Refining a small helical binder against a YbaB/EbfC family protein

The target was a YbaB/EbfC DNA-binding family protein from Pseudonocardia, and the sequence used may be just one domain of it.

Target sequence: MSDATDHEAYYARRLDESFDQLEQERARVGEVSRVWKEEQTTVVAKDRSFTMTFDGRGDLTDLSFHGTRYRSLAPTELAHLIVATLQSGRLQALERTAAIVQEGGGADGLDLVGLATGKVDPAEMIESLMGSMFAEMGVEDPTRGERRGR

The site was mostly helical. It ran along the target's long N-terminal helix, where aromatic and aliphatic side chains lay among charged ones, and took in hydrophobic patches on helices later in the chain. The starting binder had 70 residues in three helices and met the target mainly through the first two.

Starting sequence: NPPPDSPEGLLAWLRRRARAAIRNVADNLLNSRRFLRDNPGAAPTLVAVARKHGAPEAQVEFLREGARAS

The two are predicted to dock like this:
Amino acid sequence: MSDATDHEAYYARRLDESFDQLEQERARVGEVSRVWKEEQTTVVAKDRSFTMTFDGRGDLTDLSFHGTRYRSLAPTELAHLIVATLQSGRLQALERTAAIVQEGGGADGLDLVGLATGKVDPAEMIESLMGSMFAEMGVEDPTRGERRGR
Amino acid sequence: NPPPDSPEGLLAWLRRRARAAIRNVADNLLNSRRFLRDNPGAAPTLVAVARKHGAPEAQVEFLREGARAS
């Protein structure tokens, strides 16, 4: 096998792997964004007197008391139970996100704020960052000609 | 490194990984274009890789220009 054929295979493999890696990172970001927008976590207090609901970011969005058991707790006991339940619930909500990141699954885009708010098209963000990287390297952005139609 | 356990740390970690992956693609596009300057016959192979991954036409043309750049 010639040296040129070996080098061709090398460059093809490197390029292929770099695209695969980017696709995996995009997938991971997208799954995190989905969890943050769509997932909820519900936690019940240890004595079952209330339930807390957290969004995918781990922020408390609801606290609902059940029955009248909470009335039989001293204020300091209730406060400690609320803080403990809040801490446990935040960790549970964030654990789902961490599991998605560790799996290397579905992710889109690099602007995580834009993804979380729905303001950013992942493909446009990637092209913008590639253009910036080419400019930093002193190389003409290969995507520029197609965008200059005006 | 394992992902952090806070939202702010997780976002920074994801941004850092994604940026590294984009730089890796850009580096390999440039390296492939440089290789094609001296080995234009490899262009169909490298273009096929980019097309397999749905690369925008500008990136495909970036590679083709390497094979035509002499």

Nothing was measured in a laboratory: all structures were computed, and each effect was judged from the predicted interface. Every design added a few swaps to the best binder so far, called the reference, and was compared with it. Swaps always refer to the binder.

Binding was evaluated for P7F/W13D/A26R, which was predicted to neither help nor hurt. All three swaps lay in helix 1. P7 had no steady partner, whereas F7 reached the target's W36, R57 and L94. D13 kept the tryptophan's contact with target V101 but lost R28. A26 had rested on target F134, and the longer arginine lay against M133 and M137 and formed a salt bridge with E136. Gains and losses may have cancelled, and the starting binder remained the reference.

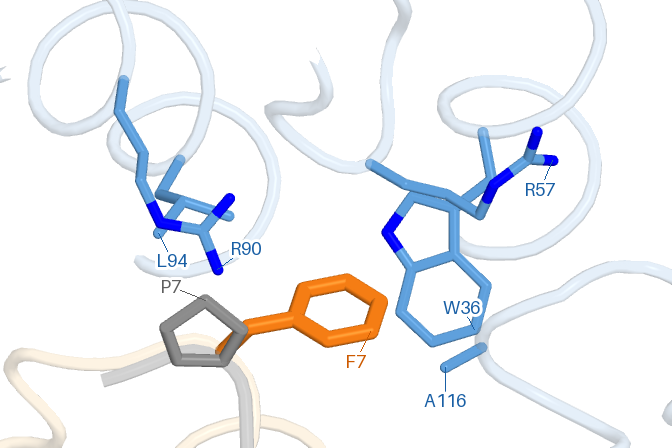
P7F near target W36, R57 and L94, with the old side chain in gray, the new one in orange and target residues in blue. Dashes in these pictures mark polar contacts in a single prediction; the text goes by what most predictions agree on, which may be fewer bonds.

Scoring D5R/A26R suggested better binding to the target. R26 again paired with the target's E136 and lay on M137, an arrangement that suits a long side chain with a charged tip. In the N-terminal loop, D5 had grazed target L94, and R5 had no lasting contact. The binder's L11, W13 and I22 also picked up target P122, L110 and F134, respectively. The salt bridge was a plausible contributor, although it had also appeared in the preceding tie and neither swap was tested alone. This design became the reference.

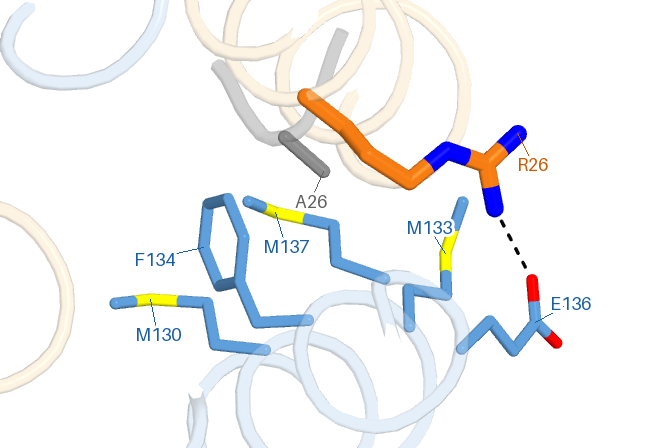
A26R with target M133, F134, E136 and M137.

Against the reference, G9V/T45R/F62K tied on predicted affinity. V9 gave helix 1 a hydrophobic contact with the target's L110 and L112. In helix 2, R45 replaced the threonine's hydrogen bond to target E8 with a salt bridge and also reached A9 and A12. In helix 3, however, K62 only brushed target M137, where the phenylalanine had packed, and the binder's I22 and V25 lost target F134. New contacts need not add up to a gain, and these swaps were dropped.

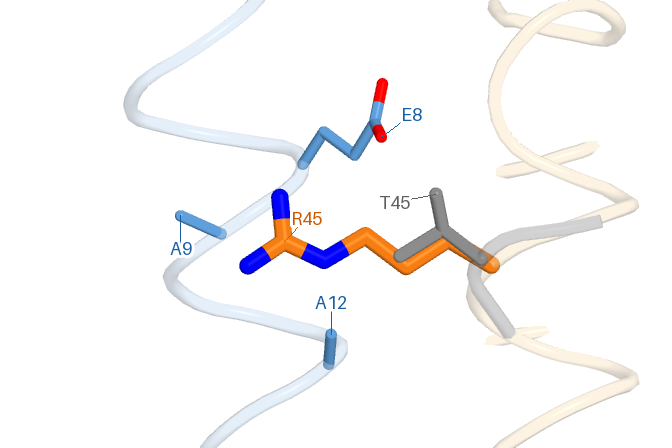
T45R beside target E8, A9 and A12.

S32P/A55M was evaluated next and was predicted to hurt binding severely. P32 sat against the target's Y11, which the serine had hardly reached, and M55, in the loop after helix 2, met target F19 just as the alanine had. Binder I22 and V25 lost target F134, but that had also happened in a tie, so the contacts explained little. Proline lacks the backbone NH that a helix needs for hydrogen bonding and may have distorted helix 1, though the bulkier methionine could also have mattered. The reference stood.

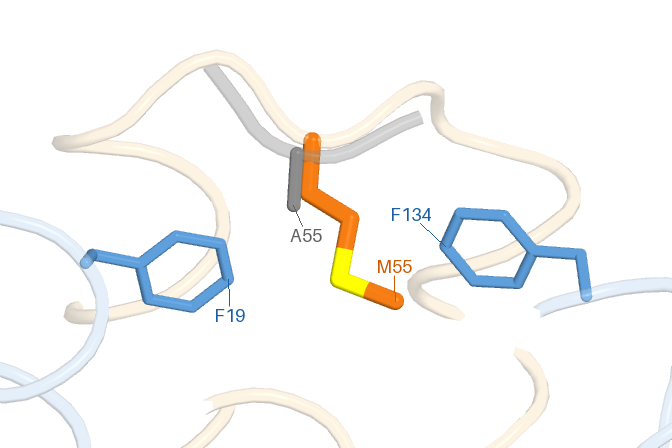
A55M with target F19 and F134.

Scoring G9P/A58K suggested essentially unchanged binding. P9, like the glycine, only skimmed the target's L110. In helix 3, A58 had been marginally in touch with target E140, and K58 found no stable partner despite its complementary charge. Proline was probably tolerated because position 9 lay in the first turn of helix 1, where the missing NH costs little. Neither swap was kept.

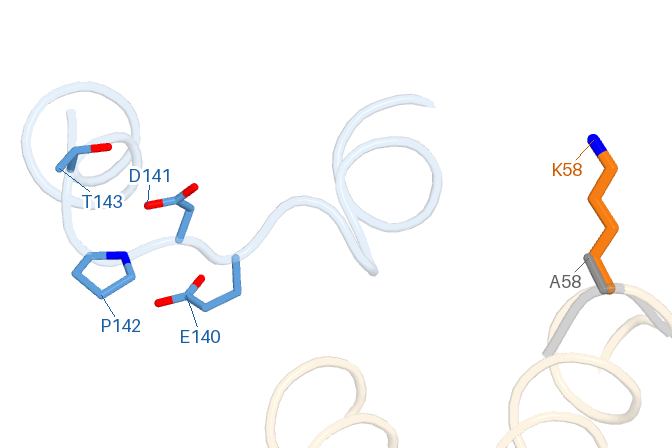
A58K near target E140, D141, P142 and T143.

Set against the reference, L14Q/F35Q lost on predicted affinity. Both swaps made a hydrophobic side chain in helix 1 polar. L14 had packed against the target's R28, V29 and V32, while Q14 lay among V29, V32 and V101, which offer an amide no side-chain hydrogen bonds. F35 had covered target H7, E8 and Y11, and Q35 retained only Y11. New hydrogen bonds elsewhere apparently did not make up for the lost nonpolar packing, and the design was discarded.

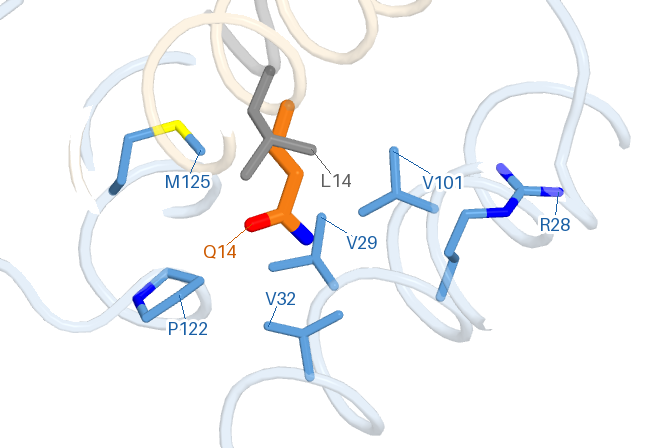
L14Q among target R28, V29, V32 and V101.

When L14K/A58R was evaluated, it was predicted to hurt binding badly. The complex could not be placed with confidence, so there were no new contacts to read. A lysine in the leucine's place would put a positive charge beside the target's V29 and V32 and close to R28. That made it the likelier cause, since binder position 58 had been peripheral and had accepted lysine in a tie. The reference was unchanged.

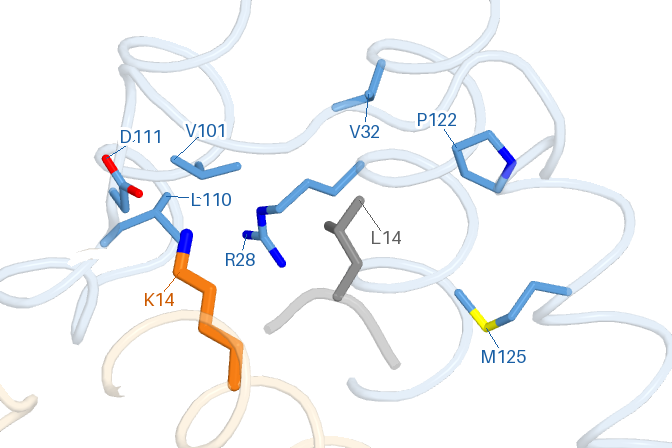
L14K laid onto the earlier design's pose, with target R28, V32 and V101.

Scoring W13F/A18V/F35Y pointed to about the same binding as before. F13 held on to the target's V101, A107 and L110 but gave up R28 and the tryptophan's hydrogen bond to the G106 backbone. V18, in the middle of helix 1, touched target I126 as the alanine had. Y35 preserved the ring's packing and added hydrogen bonds to the backbone of target A4 and E8. A gain at one end of the helix may have offset a loss at the other, and none of the swaps was carried forward.

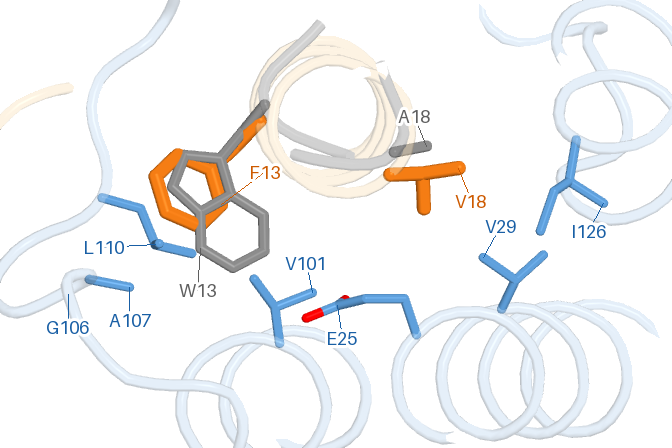
W13F and A18V with target V101, G106, A107, L110 and I126.

The R17L/V25I/F62V variant fell behind the reference in predicted affinity. R17, in helix 1, had formed a salt bridge with the target's E25 and hydrogen bonds to the backbone of G104 and G105. Leucine could do neither and scarcely reached E25 or R28. I25 kept target S18, F19 and L22 but lost F134, while V62 still met M137. Losing the arginine's polar network seemed the best explanation, though it was not isolated. The reference stayed.

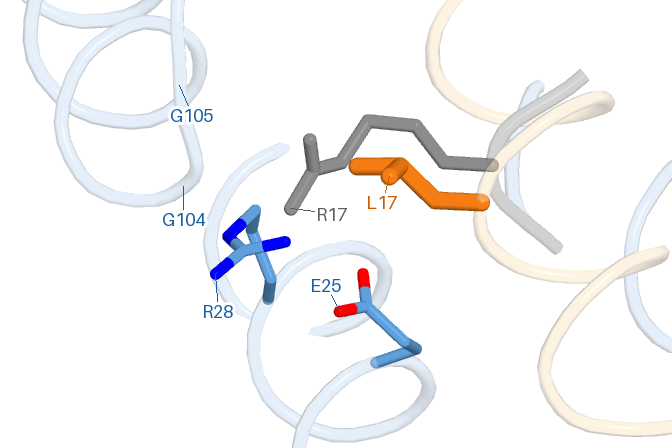
R17L near target E25, R28, G104 and G105.

Binding was evaluated for W13M/R26L, which was predicted to help, and the binder shifted on the target. M13 kept only target V101 from the tryptophan's broad footprint. L26 gave up target E136 and M137 and settled on M125 and I126, a nonpolar surface well matched to leucine, and binder I22 also gained I126. The benefit may have come from this new seating as a whole, and the salt bridge at position 26 was evidently dispensable. This design became the reference.

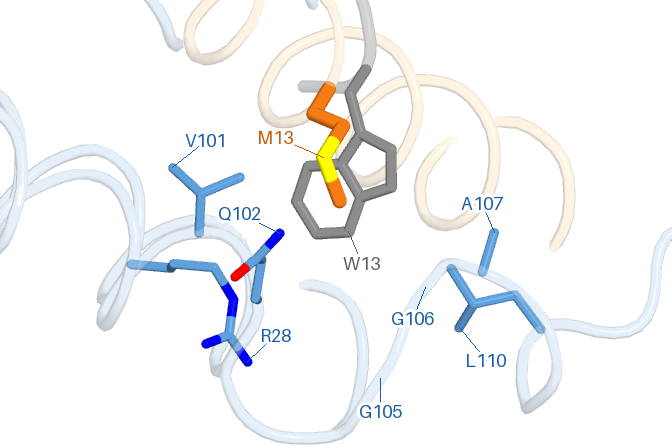
W13M with target R28, V101, G106, A107 and L110.

Scoring L10V/S32A/F35Y suggested improved binding. Early in helix 1, L10 had lain on the target's L94, T97 and A98, while the smaller V10 fitted against V32, W36 and T97. The binder's N-terminal loop drew in too, with the N1 backbone hydrogen bonding to target Q102 and P4 resting on A98 and V101. A32 made little contact, though alanine favors a helix more than serine does. Y35 again bonded to the backbone of target A4 and E8, but having also featured in a tie, it could not take sole credit. All three swaps entered the new reference.

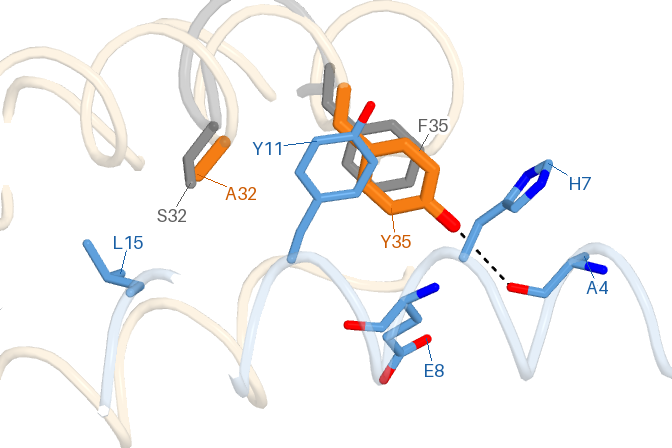
F35Y and S32A with target A4, H7, E8, Y11 and L15.

Against that reference, E8R/L14F/R23W lost heavily on predicted affinity. Binder position 8 had no steady contact with either charge, and W23 added the target's P122 to the I126 contact that arginine had made. L14 had been enclosed by target R28, V29, V32, V101, F134 and M137, but F14 kept only V29 and V32, and the binder moved. Together with the glutamine and lysine designs, this suggested that the pocket needed leucine's shape as well as its hydrophobicity. The swaps were rejected.

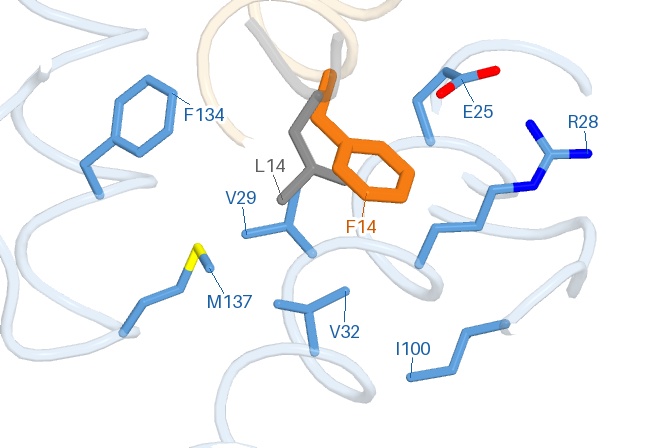
L14F with target R28, V29, V32, F134 and M137.

Evaluation of R15P/A20S predicted serious harm to binding. R15 had lain across the target's M130 and F134, presumably using its aliphatic stem. P15 met target L112 and L115 instead, in a shifted pose that cost the binder's N-terminal loop its contacts with A98 and V101 and its hydrogen bond to Q102. Position 20 had no steady partner before or after. The loss probably reflected both the missing long side chain and a proline well inside helix 1. The reference was retained.

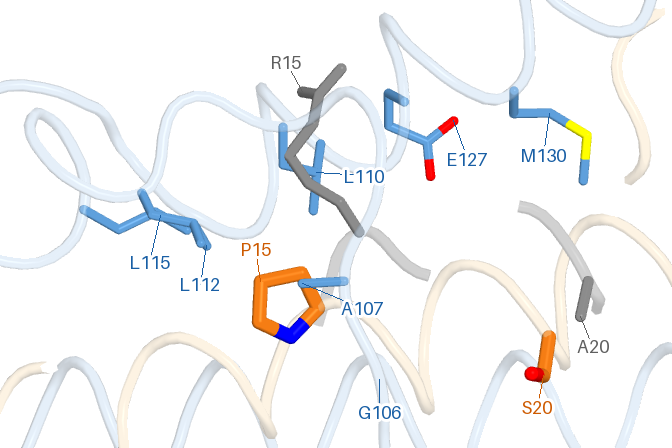
R15P and A20S with target L112, L115, E127 and M130.

Scoring R15T/A21P suggested poorer binding. The short T15 touched the target's M125 in place of M130 and F134. P21 kept target L22 and E25 but lost the alanine's contact with Q21. The pose changed, and binder L11 and L14 both came away from target F134. Shortening position 15 and putting proline in mid-helix were again both plausible causes, and neither swap was kept.

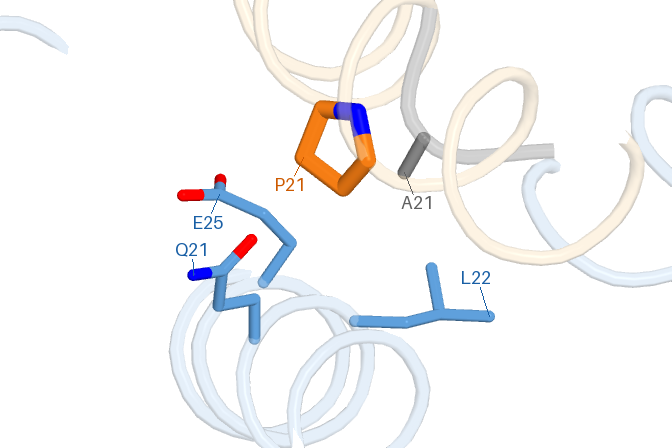
A21P beside target Q21, L22 and E25.

Compared with the reference, R5N/A18V lost on predicted affinity. Binder position 5 was only loosely in touch with the target as either residue. A18 had been nestled against target M130, M133 and F134, whereas V18 merely grazed E25 and V29 as the binder shifted, and binder L14 lost F134. The same valine had been tolerated when it faced target I126, so the newer pose probably left less room for a branched side chain. The design was set aside.

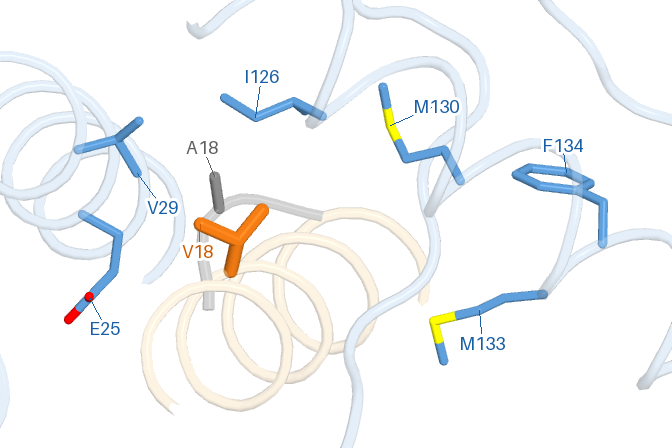
A18V with target E25, V29, M130, M133 and F134.

Binding was evaluated for M13I/K52D, which made no clear predicted difference. I13 kept the target's V101 and lost Q102. In helix 2, D52 gave up the lysine's salt bridge with target D16 and made no steady contact. That ion pair seemed to contribute little, as is common for exposed charges, and the reference did not change.

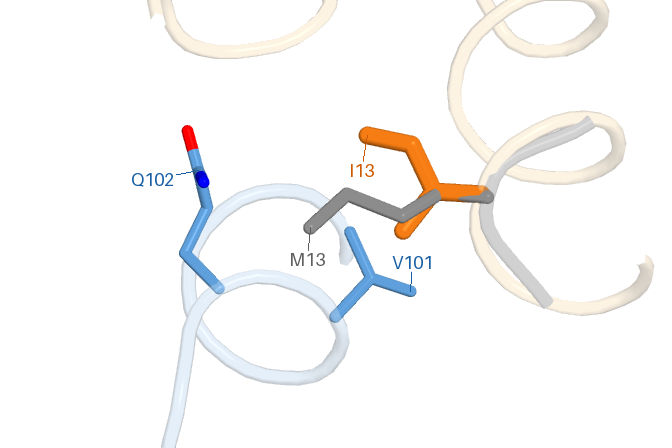
M13I next to target V101 and Q102.

The best design overall was therefore the one produced by L10V/S32A/F35Y. It differed from the start by D5R/L10V/W13M/A26L/S32A/F35Y, had a confidently modelled interface, and was predicted to bind far better than the starting binder.

Final sequence: NPPPRSPEGVLAMLRRRARAAIRNVLDNLLNARRYLRDNPGAAPTLVAVARKHGAPEAQVEFLREGARAS

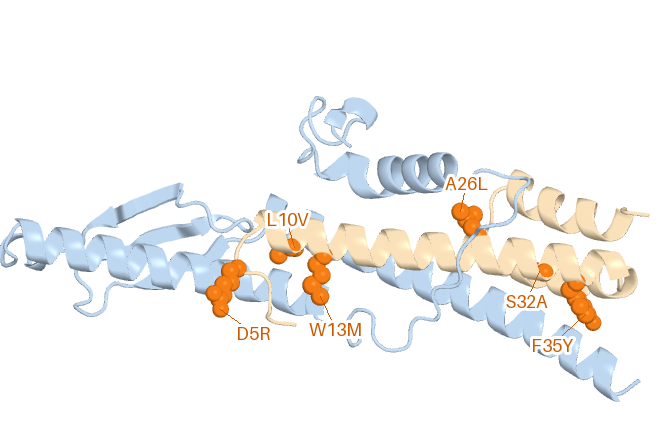
The whole final complex, with the target in pale blue, the binder in pale orange and the side chains that differ from the start as orange spheres.

For this target, the predictions favored an unbroken first helix with a closely fitted hydrophobic face, although every swap was judged in combination with others. At its center was the binder's L14, among target V29, V32, V101 and F134. Around it, the preferred design had valine at 10 against target V32 and W36, a small alanine at 18 against M130 and F134, and isoleucine at 22 and leucine at 26 on the I126 patch. Arginine was favored at 15, lying over target M130 and F134, and at 17, pairing with E25. An aromatic ring at 35 covered target H7, E8 and Y11, with tyrosine adding backbone hydrogen bonds. Helix 2 lined the target's N-terminal helix through L46, V49 and H53, which were never varied, while binder positions 9, 13, 45 and 52 appeared more forgiving. The predictions argued against polar, charged or aromatic replacements at 14, shorter side chains at 15 and 17, glutamine at 35, extra bulk at 18 in the final pose, and proline beyond the first turn of helix 1.